A binder on the glutamine-binding periplasmic protein: questions and answers

The target is the glutamine-binding periplasmic protein from an Ensifer bacterium, shown here as a sequence that may be one domain of it. Proteins of this family bind glutamine in the periplasm and pass it to a membrane transporter.

Target sequence: MIVSGIYINDKRRETYDGVSYMKSATAMVTKAGSDAIKVPEDLSGKVIALEAGAYYKQERIEPLNKVLAAKGQAPVEVQEYPTQQAAYQQVLVGRVDATMTEEAEGAYRASRSDGTLQLPYIWASDFTYGIYSRRGDSDAAQIKAGLKTLKEQGFFTGIAKKYGLDPALFDVDYDR

The site mixes greasy and charged surface. Y21, M22, Y129, I131, G146, L147, L150, F155, F156 and Y163 offer mostly hydrophobic and aromatic contact. E105, Y108, R109 and R112 offer charge and hydrogen bonding, and the target's loop from M1 to I6 forms another edge.

The binder is a 78-residue minibinder with three helices. Helix 2 lies along the greasy surface, helix 1 meets the M1 to I6 loop, and helix 3, rich in charge, faces Y108, R109 and R112.

Starting binder: MSLVEEVLEAIEELRGMGPIVVLIALYIILQLIQIIGEPENREAVRAIERALRRNEREFRREERRERRRRRRRRRRRR

Predicted structure:
Amino acid sequence: MIVSGIYINDKRRETYDGVSYMKSATAMVTKAGSDAIKVPEDLSGKVIALEAGAYYKQERIEPLNKVLAAKGQAPVEVQEYPTQQAAYQQVLVGRVDATMTEEAEGAYRASRSDGTLQLPYIWASDFTYGIYSRRGDSDAAQIKAGLKTLKEQGFFTGIAKKYGLDPALFDVDYDR
Amino acid sequence: MSLVEEVLEAIEELRGMGPIVVLIALYIILQLIQIIGEPENREAVRAIERALRRNEREFRREERRERRRRRRRRRRRR
């Protein structure tokens, strides 16, 4: 009945019905106390720390650098680190200007930072985390009904409070 | 495939995701299994509860390591 993963378009998803339960988006994380970086273009001439192997360099920074070059603006420099924790540390100590991470992870990290980290920007995304059924449409209907029940019971509000998250992360369309 | 086997596969598919996303997914799966309420759910519930305990312990361990690294870096920056 239950499989958890990211709801994305690929050949595997053509076989299974996924029921979304949470938004999946990329967040920018910066040191708090400055409004110099509000949108991705503000990273021009700045340094960003990324976890090595994360898709953000190819999917976010390389396209941004093409846009910046077309405007005659300096590129974003990428420094790669073995872990997301190492990337956060570079932001905290002021060696780099930003990092990127999954929105829920970044929001939690910022909520535990005693006001030293902020999320000034969330990239638009139509991806979600979903539960997939291998047993066909009746399992998907049970999962949808269950998620609606959890929403009515305030479960997602409780999870958002537990981890310092925006409850809007859980505002997804279960009927899709 | 049995419900417990599906749950174990789901736990394995969560590897490599961020720790908060993993914990949220495990809580949701646990609640969904309990809402559906079938007699075979007991093994699946125990598997999810074990996965939750493991992931919470690992998450707390990493937080403690990170706090130690930050304290050592602050002492050495002067």
């Amino acid at each position: 009945m239950i499989v958890s993963g990211i709801y994305i378009n690929d050949k595997r998803r053509e076989t299974y019905d996924g029921v979304s339960y949470m938004k999946s988006a990329t967040a920018m994380v910066t040191k708090a106390g400055s409004d110099a970086i509000k949108v991705p273009e503000d990273l021009s001439g700045k340094v960003i720390a990324l976890e090595a192997g994360a898709y953000y360099k190819q999917e976010r920074i390389e396209p941004l650098n093409k846009v910046l070059a077309a405007k005659g603006q300096a590129p974003v420099e990428v420094q790669e680190y073995p872990t997301q924790q190492a990337a956060y540390q570079q932001v905290l100590v002021g060696r780099v200007d930003a990092t990127m991470t999954e929105e829920a992870e970044g929001a939690y990290r910022a909520s535990r930072s005693d006001g030293t980290l902020q999320l000034p920007y969330i990239w638009a995304s139509d991806f979600t985390y979903g539960i997939y059924s291998r047993r066909g449409d009746s399992d998907a209907a049970q999962i949808k009904a269950g998620l609606k029940t959890l929403k009515e019971q305030g479960f997602f509000t409780g999870i958002a409070k537990k981890y310092g998250l925006d409850p809007a992360l859980f505002d997804v369309d279960y009927d899709r | 495939m049995s419900l417990v086997e599906e749950v174990l596969e789901a736990i394995e598919e969560l590897r490599g995701m961020g720790p908060i996303v993993v914990l949220i997914a495990l809580y949701i799966i646990l609640q969904l299994i309990q809402i559906i309420g079938e007699p075979e759910n007991r093994e699946a519930v125990r598997a999810i509860e074990r996965a939750l305990r493991r992931n919470e312990r690992e998450f707390r361990r990493e937080e403690r390591r990170e706090r130690r690294r930050r304290r050592r870096r602050r002492r050495r920056r002067r």

Everything here, structures and binding effects alike, is computed by models; none of it is an experimental finding.

Let us begin with four changes on the binder: E6N, E13Y, I20W and E63D. The side chain of E6 hydrogen-bonds to the backbone of the target's M1 and I2, E13 only grazes V3 and S4, I20 sits against E105, Y108 and Y163, and E63 hydrogen-bonds to Y108. With all four in, is the complex more or less stable?

Prediction: much less stable, so the starting design remains the running best. The model finds no trustworthy placement, so there are no new contacts to read. Perhaps W20 is too bulky for the space I20 fills, but the four changes cannot be separated.

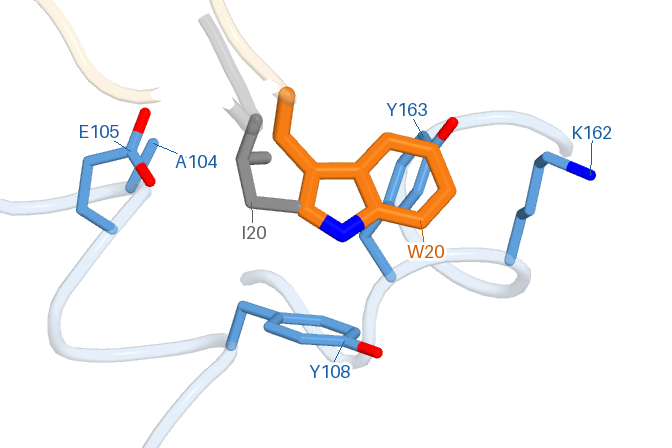
I20W, with the old side chain gray, the new one orange and target residues A104, E105, Y108, K162 and Y163 blue; the variant is laid onto the earlier pose. Throughout, dashed lines are the polar contacts of just the one model drawn; a bond that most other predictions lack is treated as absent in the text.

The next candidate carries E6R, L32D, I36F and R73K. L32 nestles against G146, L147 and L150, I36 touches the target's M1, R73 lies on Q89, and E6 holds the M1 and I2 backbone. Does this set weaken or strengthen the binder's grip?

Prediction: it weakens it greatly, and the running best stands. Again no placement can be trusted. A likely contributor is D32, which brings a negative charge to a greasy patch.

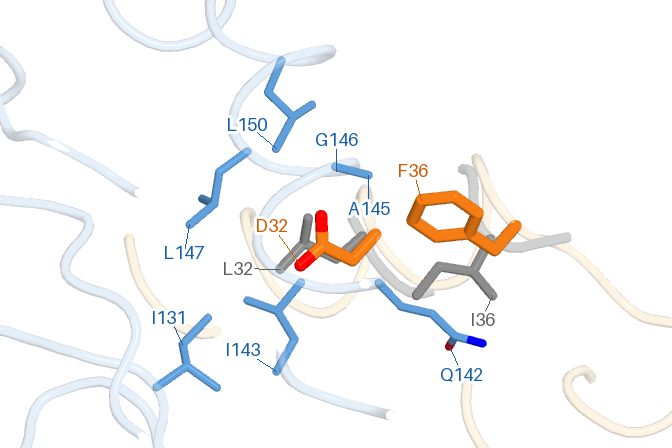
L32D and I36F, near target residues I131, Q142, I143, A145, G146, L147 and L150.

Now take E13W, I24L, I35L and F59I. I24 contacts M22, I159, Y163 and F170, I35 contacts G146, T149 and L150, F59 covers Y108, and E13 does little. Tighter or looser binding?

Prediction: looser, and the running best is kept. The binder settles in a different pose: W13 meets Q153 and F155, L24 meets I131, I143 and G146, L35 meets E102 and Y129, and I59 has no steady contact. With so much moving, the contacts do not show which change is responsible.

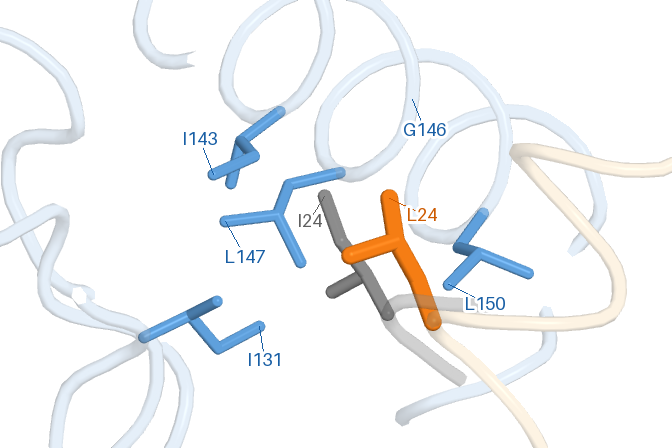
I24L, with the old binder laid onto the new pose, near target residues I131, I143, G146, L147 and L150.

Consider I35Y with R77I. I35 rests on G146, T149 and L150; the side chain of R77 hydrogen-bonds to the backbone of V93. Does the pair improve binding, or is it a liability?

Prediction: neither; it is about neutral, and the running best is unchanged. Y35 touches A145, G146 and T149, while I77 has no steady contact. Presumably the aromatic ring of Y covers this patch about as well as I does.

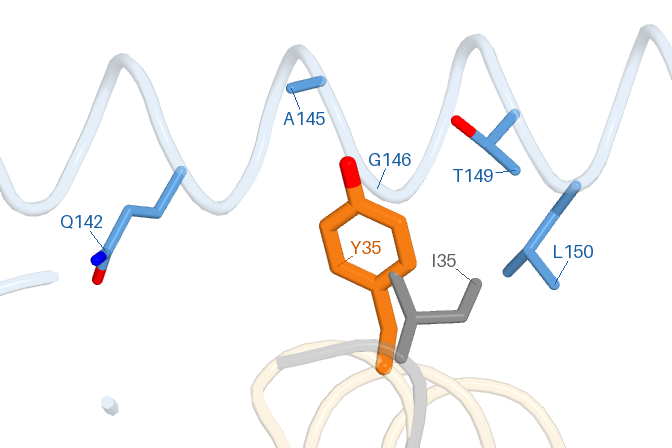
I35Y, near target residues Q142, A145, G146, T149 and L150.

Briefly: M17E plus F59Q, and binding? M17 lies against Y129 and F59 against Y108.

Prediction: impaired, so the running best stays. The pose shifts, E17 now contacts T149 and Q153 with a hydrogen bond to Q153, and Q59 finds no steady partner. Both changes swap a greasy side chain for a polar one, which may cost more than the new hydrogen bond returns.

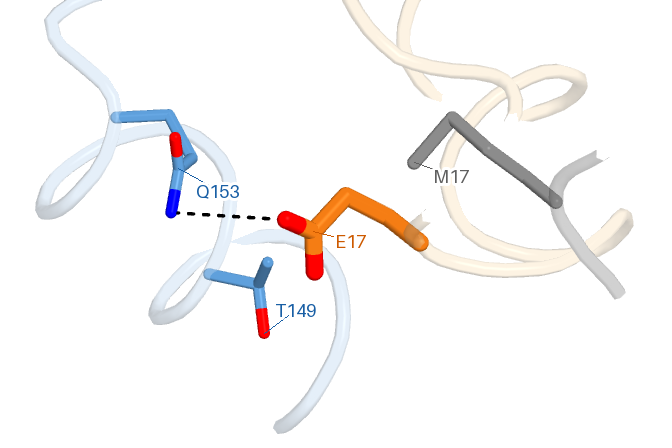
M17E, with the old binder laid onto the new pose, near target residues T149 and Q153.

What is the impact of G18A and I33V on binding strength? G18 just reaches E105, and I33 just reaches the target's M1.

Prediction: binding strength is essentially unaffected, and the running best remains. A18 still only grazes E105 and V33 has no steady contact. Nearby, I20 gains A104, but I20 and V21 lose their backbone hydrogen bonds to E105, and V21 loses its packing there. Both changes are small and sit where contact is slight, which probably explains the modest effect.

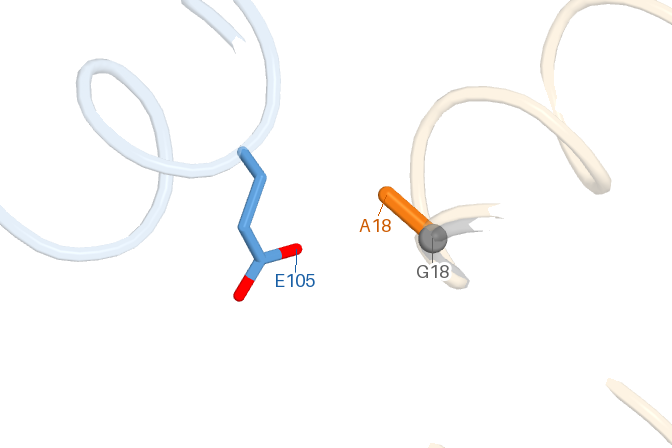
G18A, near target residue E105.

Suppose the candidate has E9F, I24V, I35Y and E63T. E9 scarcely meets R134, I24 covers M22, I159, Y163 and F170, I35 covers G146, T149 and L150, and E63 hydrogen-bonds to Y108. Is the complex more or less stable?

Prediction: less stable, and the running best holds. V24 loses M22, T63 loses Y108, F9 touches nothing steadily, and Y35 meets A145, G146 and T149. I20 gains L165, V21 loses its packing on E105, and R67 is no longer close to R112. The smaller V24 may cover too little greasy surface, though the loss at position 63 could matter as well.

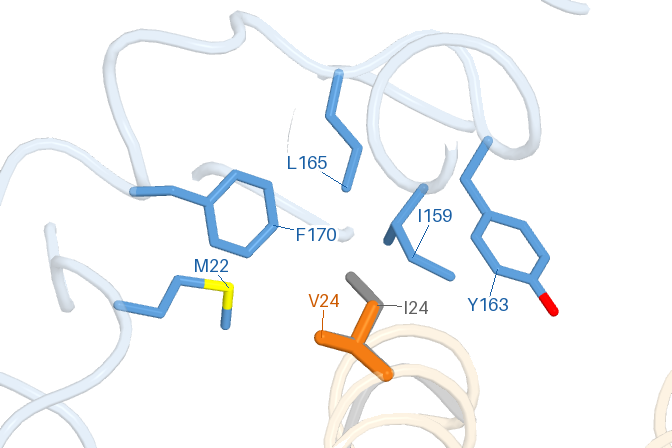
I24V, near target residues M22, I159, Y163, L165 and F170.

Would E13V and V21M weaken or strengthen the grip? E13 only brushes V3 and S4. V21 contacts M22, E105 and Y129, and its backbone hydrogen-bonds to E105.

Prediction: neither; the grip is about the same, and the running best stays. V13 now rests on V3, and M21 keeps every old contact while adding E102. M is greasy like V, so it plausibly suits the same surface.

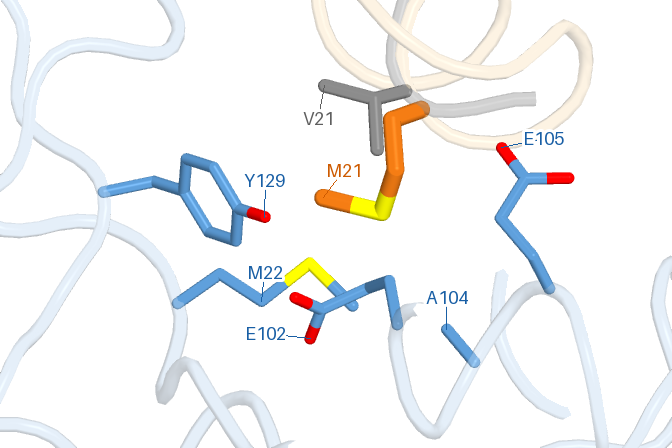
V21M, near target residues M22, E102, A104, E105 and Y129.

The same position returns with a different partner: V21T and R77Y. V21 has the contacts just described, and the side chain of R77 hydrogen-bonds to the V93 backbone. Tighter or looser?

Prediction: looser, so the running best is retained. The pose changes, T21 lands on T149 and L150, and Y77 has no steady contact. T is more polar than V, which may suit the original greasy contacts less well, but R77Y could share the blame.

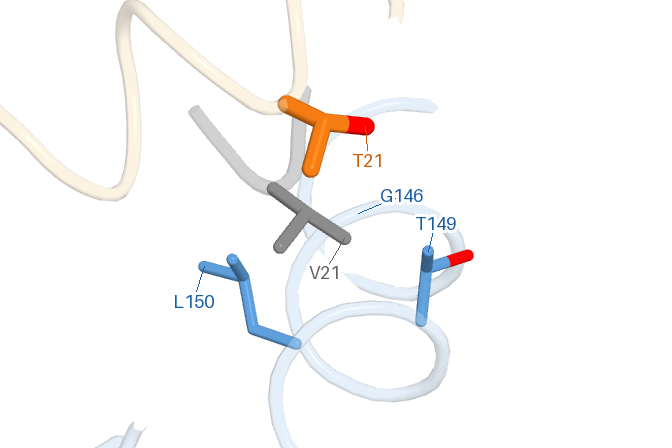
V21T, with the old binder laid onto the new pose, near target residues G146, T149 and L150.

Here is a candidate with A10R and I28F. A10 sits on V3, and I28 on Y21, F155 and F156. Improvement or liability?

Prediction: a liability, and the running best stays put. Yet R10 touches V3 and S4 and hydrogen-bonds to the S4 backbone, while F28 reaches Y21, I131, L147, L150, F155 and F156. Y27 gains F155 and L32 loses L147. The contacts mostly grow, so they do not explain the result.

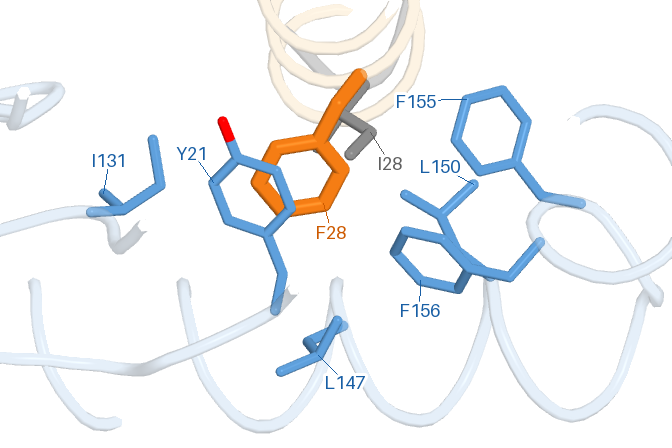
I28F, near target residues Y21, I131, L147, L150, F155 and F156.

Briefly: E13A with E66L, and binding? E13 grazes V3 and S4, while E66 forms a salt bridge with R109.

Prediction: no real effect; the running best is unchanged. A13 just meets S4, and L66 only lightly touches Q85, Q89 and R109. The salt bridge is gone, and greasy contact from L may offset part of that loss.

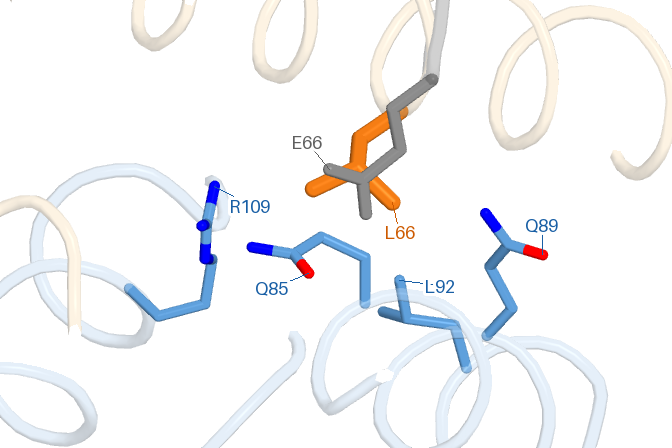
E66L, near target residues Q85, Q89, L92 and R109.

Now identify the impact of I29T and L32R. I29 has no steady target contact; L32 fits against G146, L147 and L150.

Prediction: binding strength falls sharply, and the running best survives. No dependable placement emerges. R32 puts a positive charge at a greasy contact, a likely contributor, although I29T comes with it.

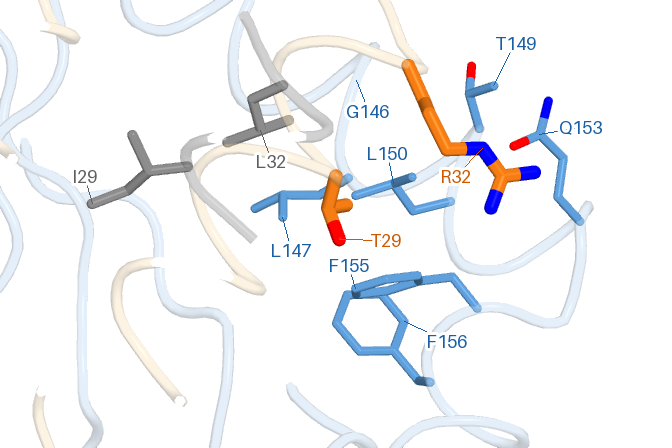
L32R and I29T, with the variant laid onto the earlier pose, near target residues G146, L147, T149, L150, Q153, F155 and F156.

Take four changes along helix 2: I20Q, V21W, Q31A and L32N. I20 contacts E105, Y108 and Y163, V21 contacts M22, E105 and Y129, and the backbone of each hydrogen-bonds to E105. Q31 lies on L150 and F155, and L32 on G146, L147 and L150. More or less stable?

Prediction: much less stable, with the running best kept. The model gives no reliable placement. Polar Q20 and N32 replace greasy side chains, which probably hurts, but the set does not say how much each change contributes.

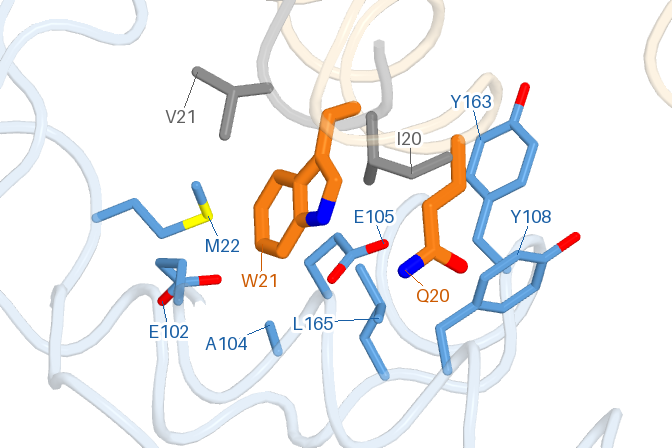
V21W and I20Q, near target residues M22, E102, A104, E105, Y108, Y163 and L165.

What of E9S, P19N, I28V and F59I: a weaker grip or a stronger one? E9 scarcely meets R134, P19 rests on E105, I28 on Y21, F155 and F156, and F59 on Y108.

Prediction: weaker, and the running best remains. S9 touches nothing steadily, N19 only grazes E105, V28 meets Y21, I131 and F156, and I59 keeps Y108. I20 gains A104, Y27 gains F155 and L32 gains I131, but V21 loses its packing on E105, I24 loses Y163 and Y27 loses K162. V is smaller than I, which may explain the lost F155 contact at position 28.

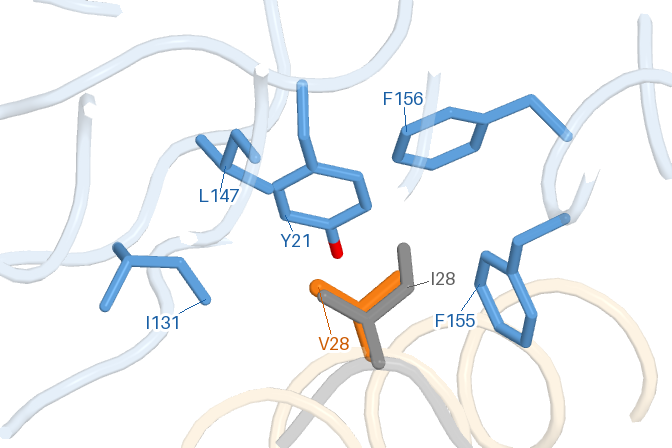
I28V, near target residues Y21, I131, L147, F155 and F156.

Tighter or looser after E13K and I20D? E13 does little, while I20 meets E105, Y108 and Y163.

Prediction: looser, so the running best stays. The pose is different, K13 has no steady contact and D20 only skims Q142. In the old pose D20 would put a negative charge beside the negative E105, a plausible reason for abandoning it.

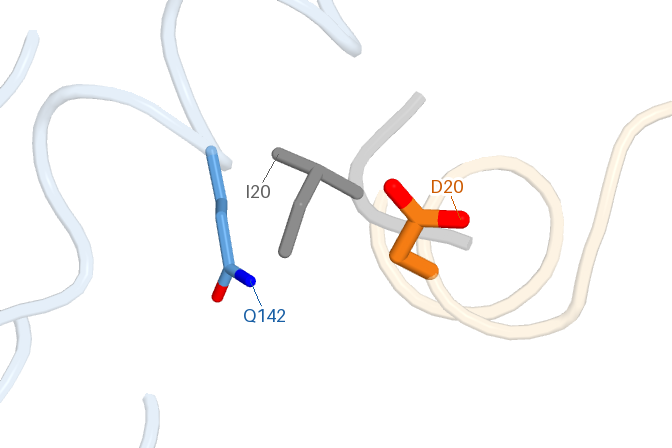
I20D, with the old binder laid onto the new pose, near target residue Q142.

Do E6A, E13D, I20P and R70N help, or are they a liability? E6 holds the M1 and I2 backbone, E13 grazes V3 and S4, I20 covers E105, Y108 and Y163, and R70 lies near the like-charged R109.

Prediction: a serious liability, and the running best is kept. A6 scarcely touches M1, D13 behaves like E13, P20 keeps E105 and Y108 but not Y163, and N70 has no steady contact. Y27 gains a hydrogen bond to K162, while V21 loses both its backbone hydrogen bond and its packing at E105. A6 cannot replace the side-chain hydrogen bond of E6, one likely cost among several.

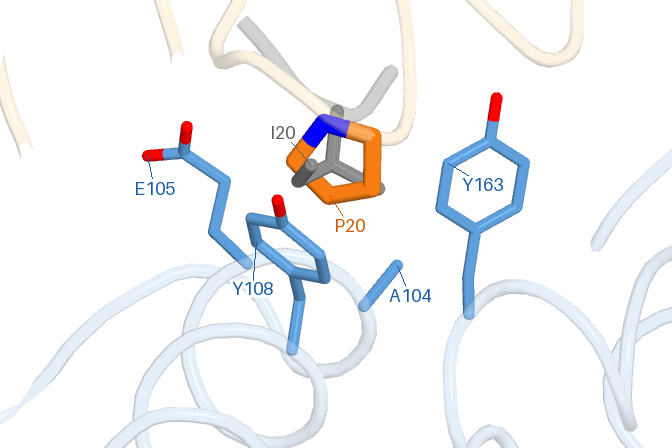
I20P, near target residues A104, E105, Y108 and Y163.

Briefly: V21L and E40D, and binding? V21 contacts M22, E105 and Y129, with its backbone hydrogen-bonded to E105; E40 touches nothing steadily.

Prediction: improved, and this candidate becomes the running best. L21 keeps the old contacts and adds E102, D40 still has no contact, and R77 comes near the like-charged K31 of the target. The larger greasy L may fill the site better than V, yet M21 reached the same residues without a predicted gain, so contacts alone do not settle it.

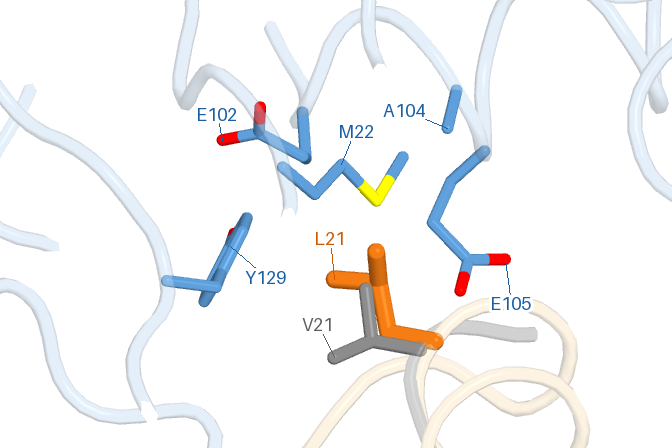
V21L, near target residues M22, E102, A104, E105 and Y129.

On this new running best, what is the impact of G18P, Q31A, F59L and E66L? G18 grazes E105, Q31 lies on L150 and F155, F59 on Y108, and E66 hydrogen-bonds to Q85 and forms a salt bridge with R109.

Prediction: binding strength increases, and this candidate becomes the running best. P18 now rests on E105, A31 keeps L150 and F155, L59 keeps Y108, and L66 covers Q89 and R109. Y27 gains Y163. I20 and L21 lose their backbone hydrogen bonds to E105, and L21 loses M22. E62 now forms a salt bridge with R109, despite lying near the like-charged E105, and may make up for the charge lost at position 66. No single change can claim the gain.

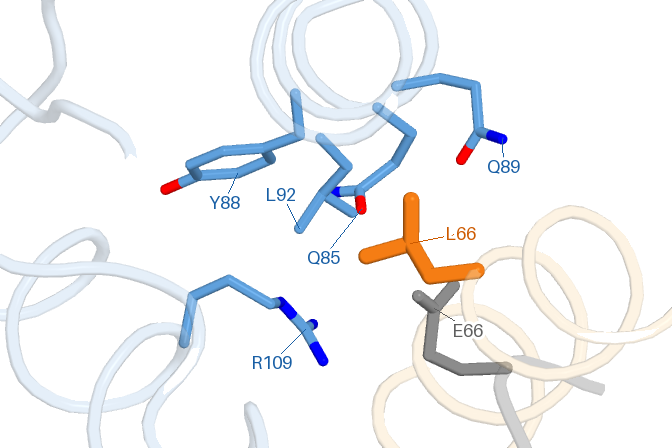
E66L, near target residues Q85, Y88, Q89, L92 and R109.

The last candidate is the overall best, predicted to bind far better than the start. It carries G18P, V21L, Q31A, E40D, F59L and E66L.

Final binder: MSLVEEVLEAIEELRGMPPILVLIALYIILALIQIIGEPDNREAVRAIERALRRNERELRREERRLRRRRRRRRRRRR

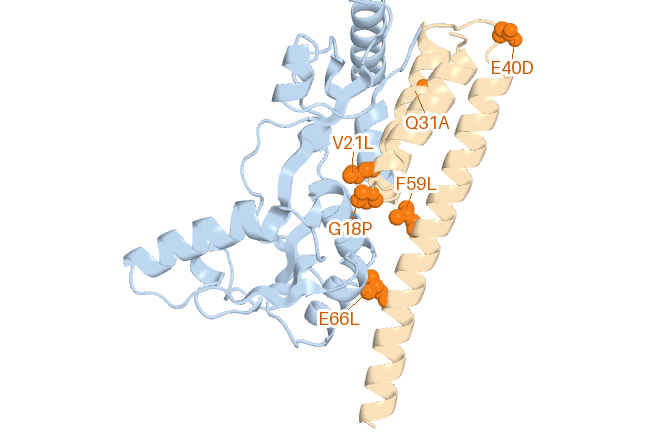
The whole final complex, target pale blue and binder pale orange, with the side chains that differ from the start as orange spheres.

What, then, does this target want from a binder? The predictions favor a greasy helix 2. L32 against G146, L147 and L150 is the clearest case: D, R and N there all come with large predicted losses, always in company. I20, against E105, Y108 and Y163, also looks best left alone, since W, Q, D and P all sit in losing sets. I24 and I28 may be sensitive to size or shape: L and V at 24, and F and V at 28, all accompany losses. Position 21 favors an unbranched or flexible greasy side chain no larger than M, with L ahead, M neutral, and T and W in losing sets. Position 35 accepts I, and Y was neutral in one of its two sets.

At the edges, the predictions favor keeping E6 for its hydrogen bond to the M1 and I2 backbone; N, R and A all appear in sets with large losses. On helix 3, acids at 62 and 63 can pair with R109 and R112, while greasy L suits 59 and 66 in the final set. Avoid charged or polar side chains facing the greasy patch, and do not count contacts alone: I28F gained several, yet its set was still predicted to bind less well. Most changes came in groups, so these are leanings to test one at a time.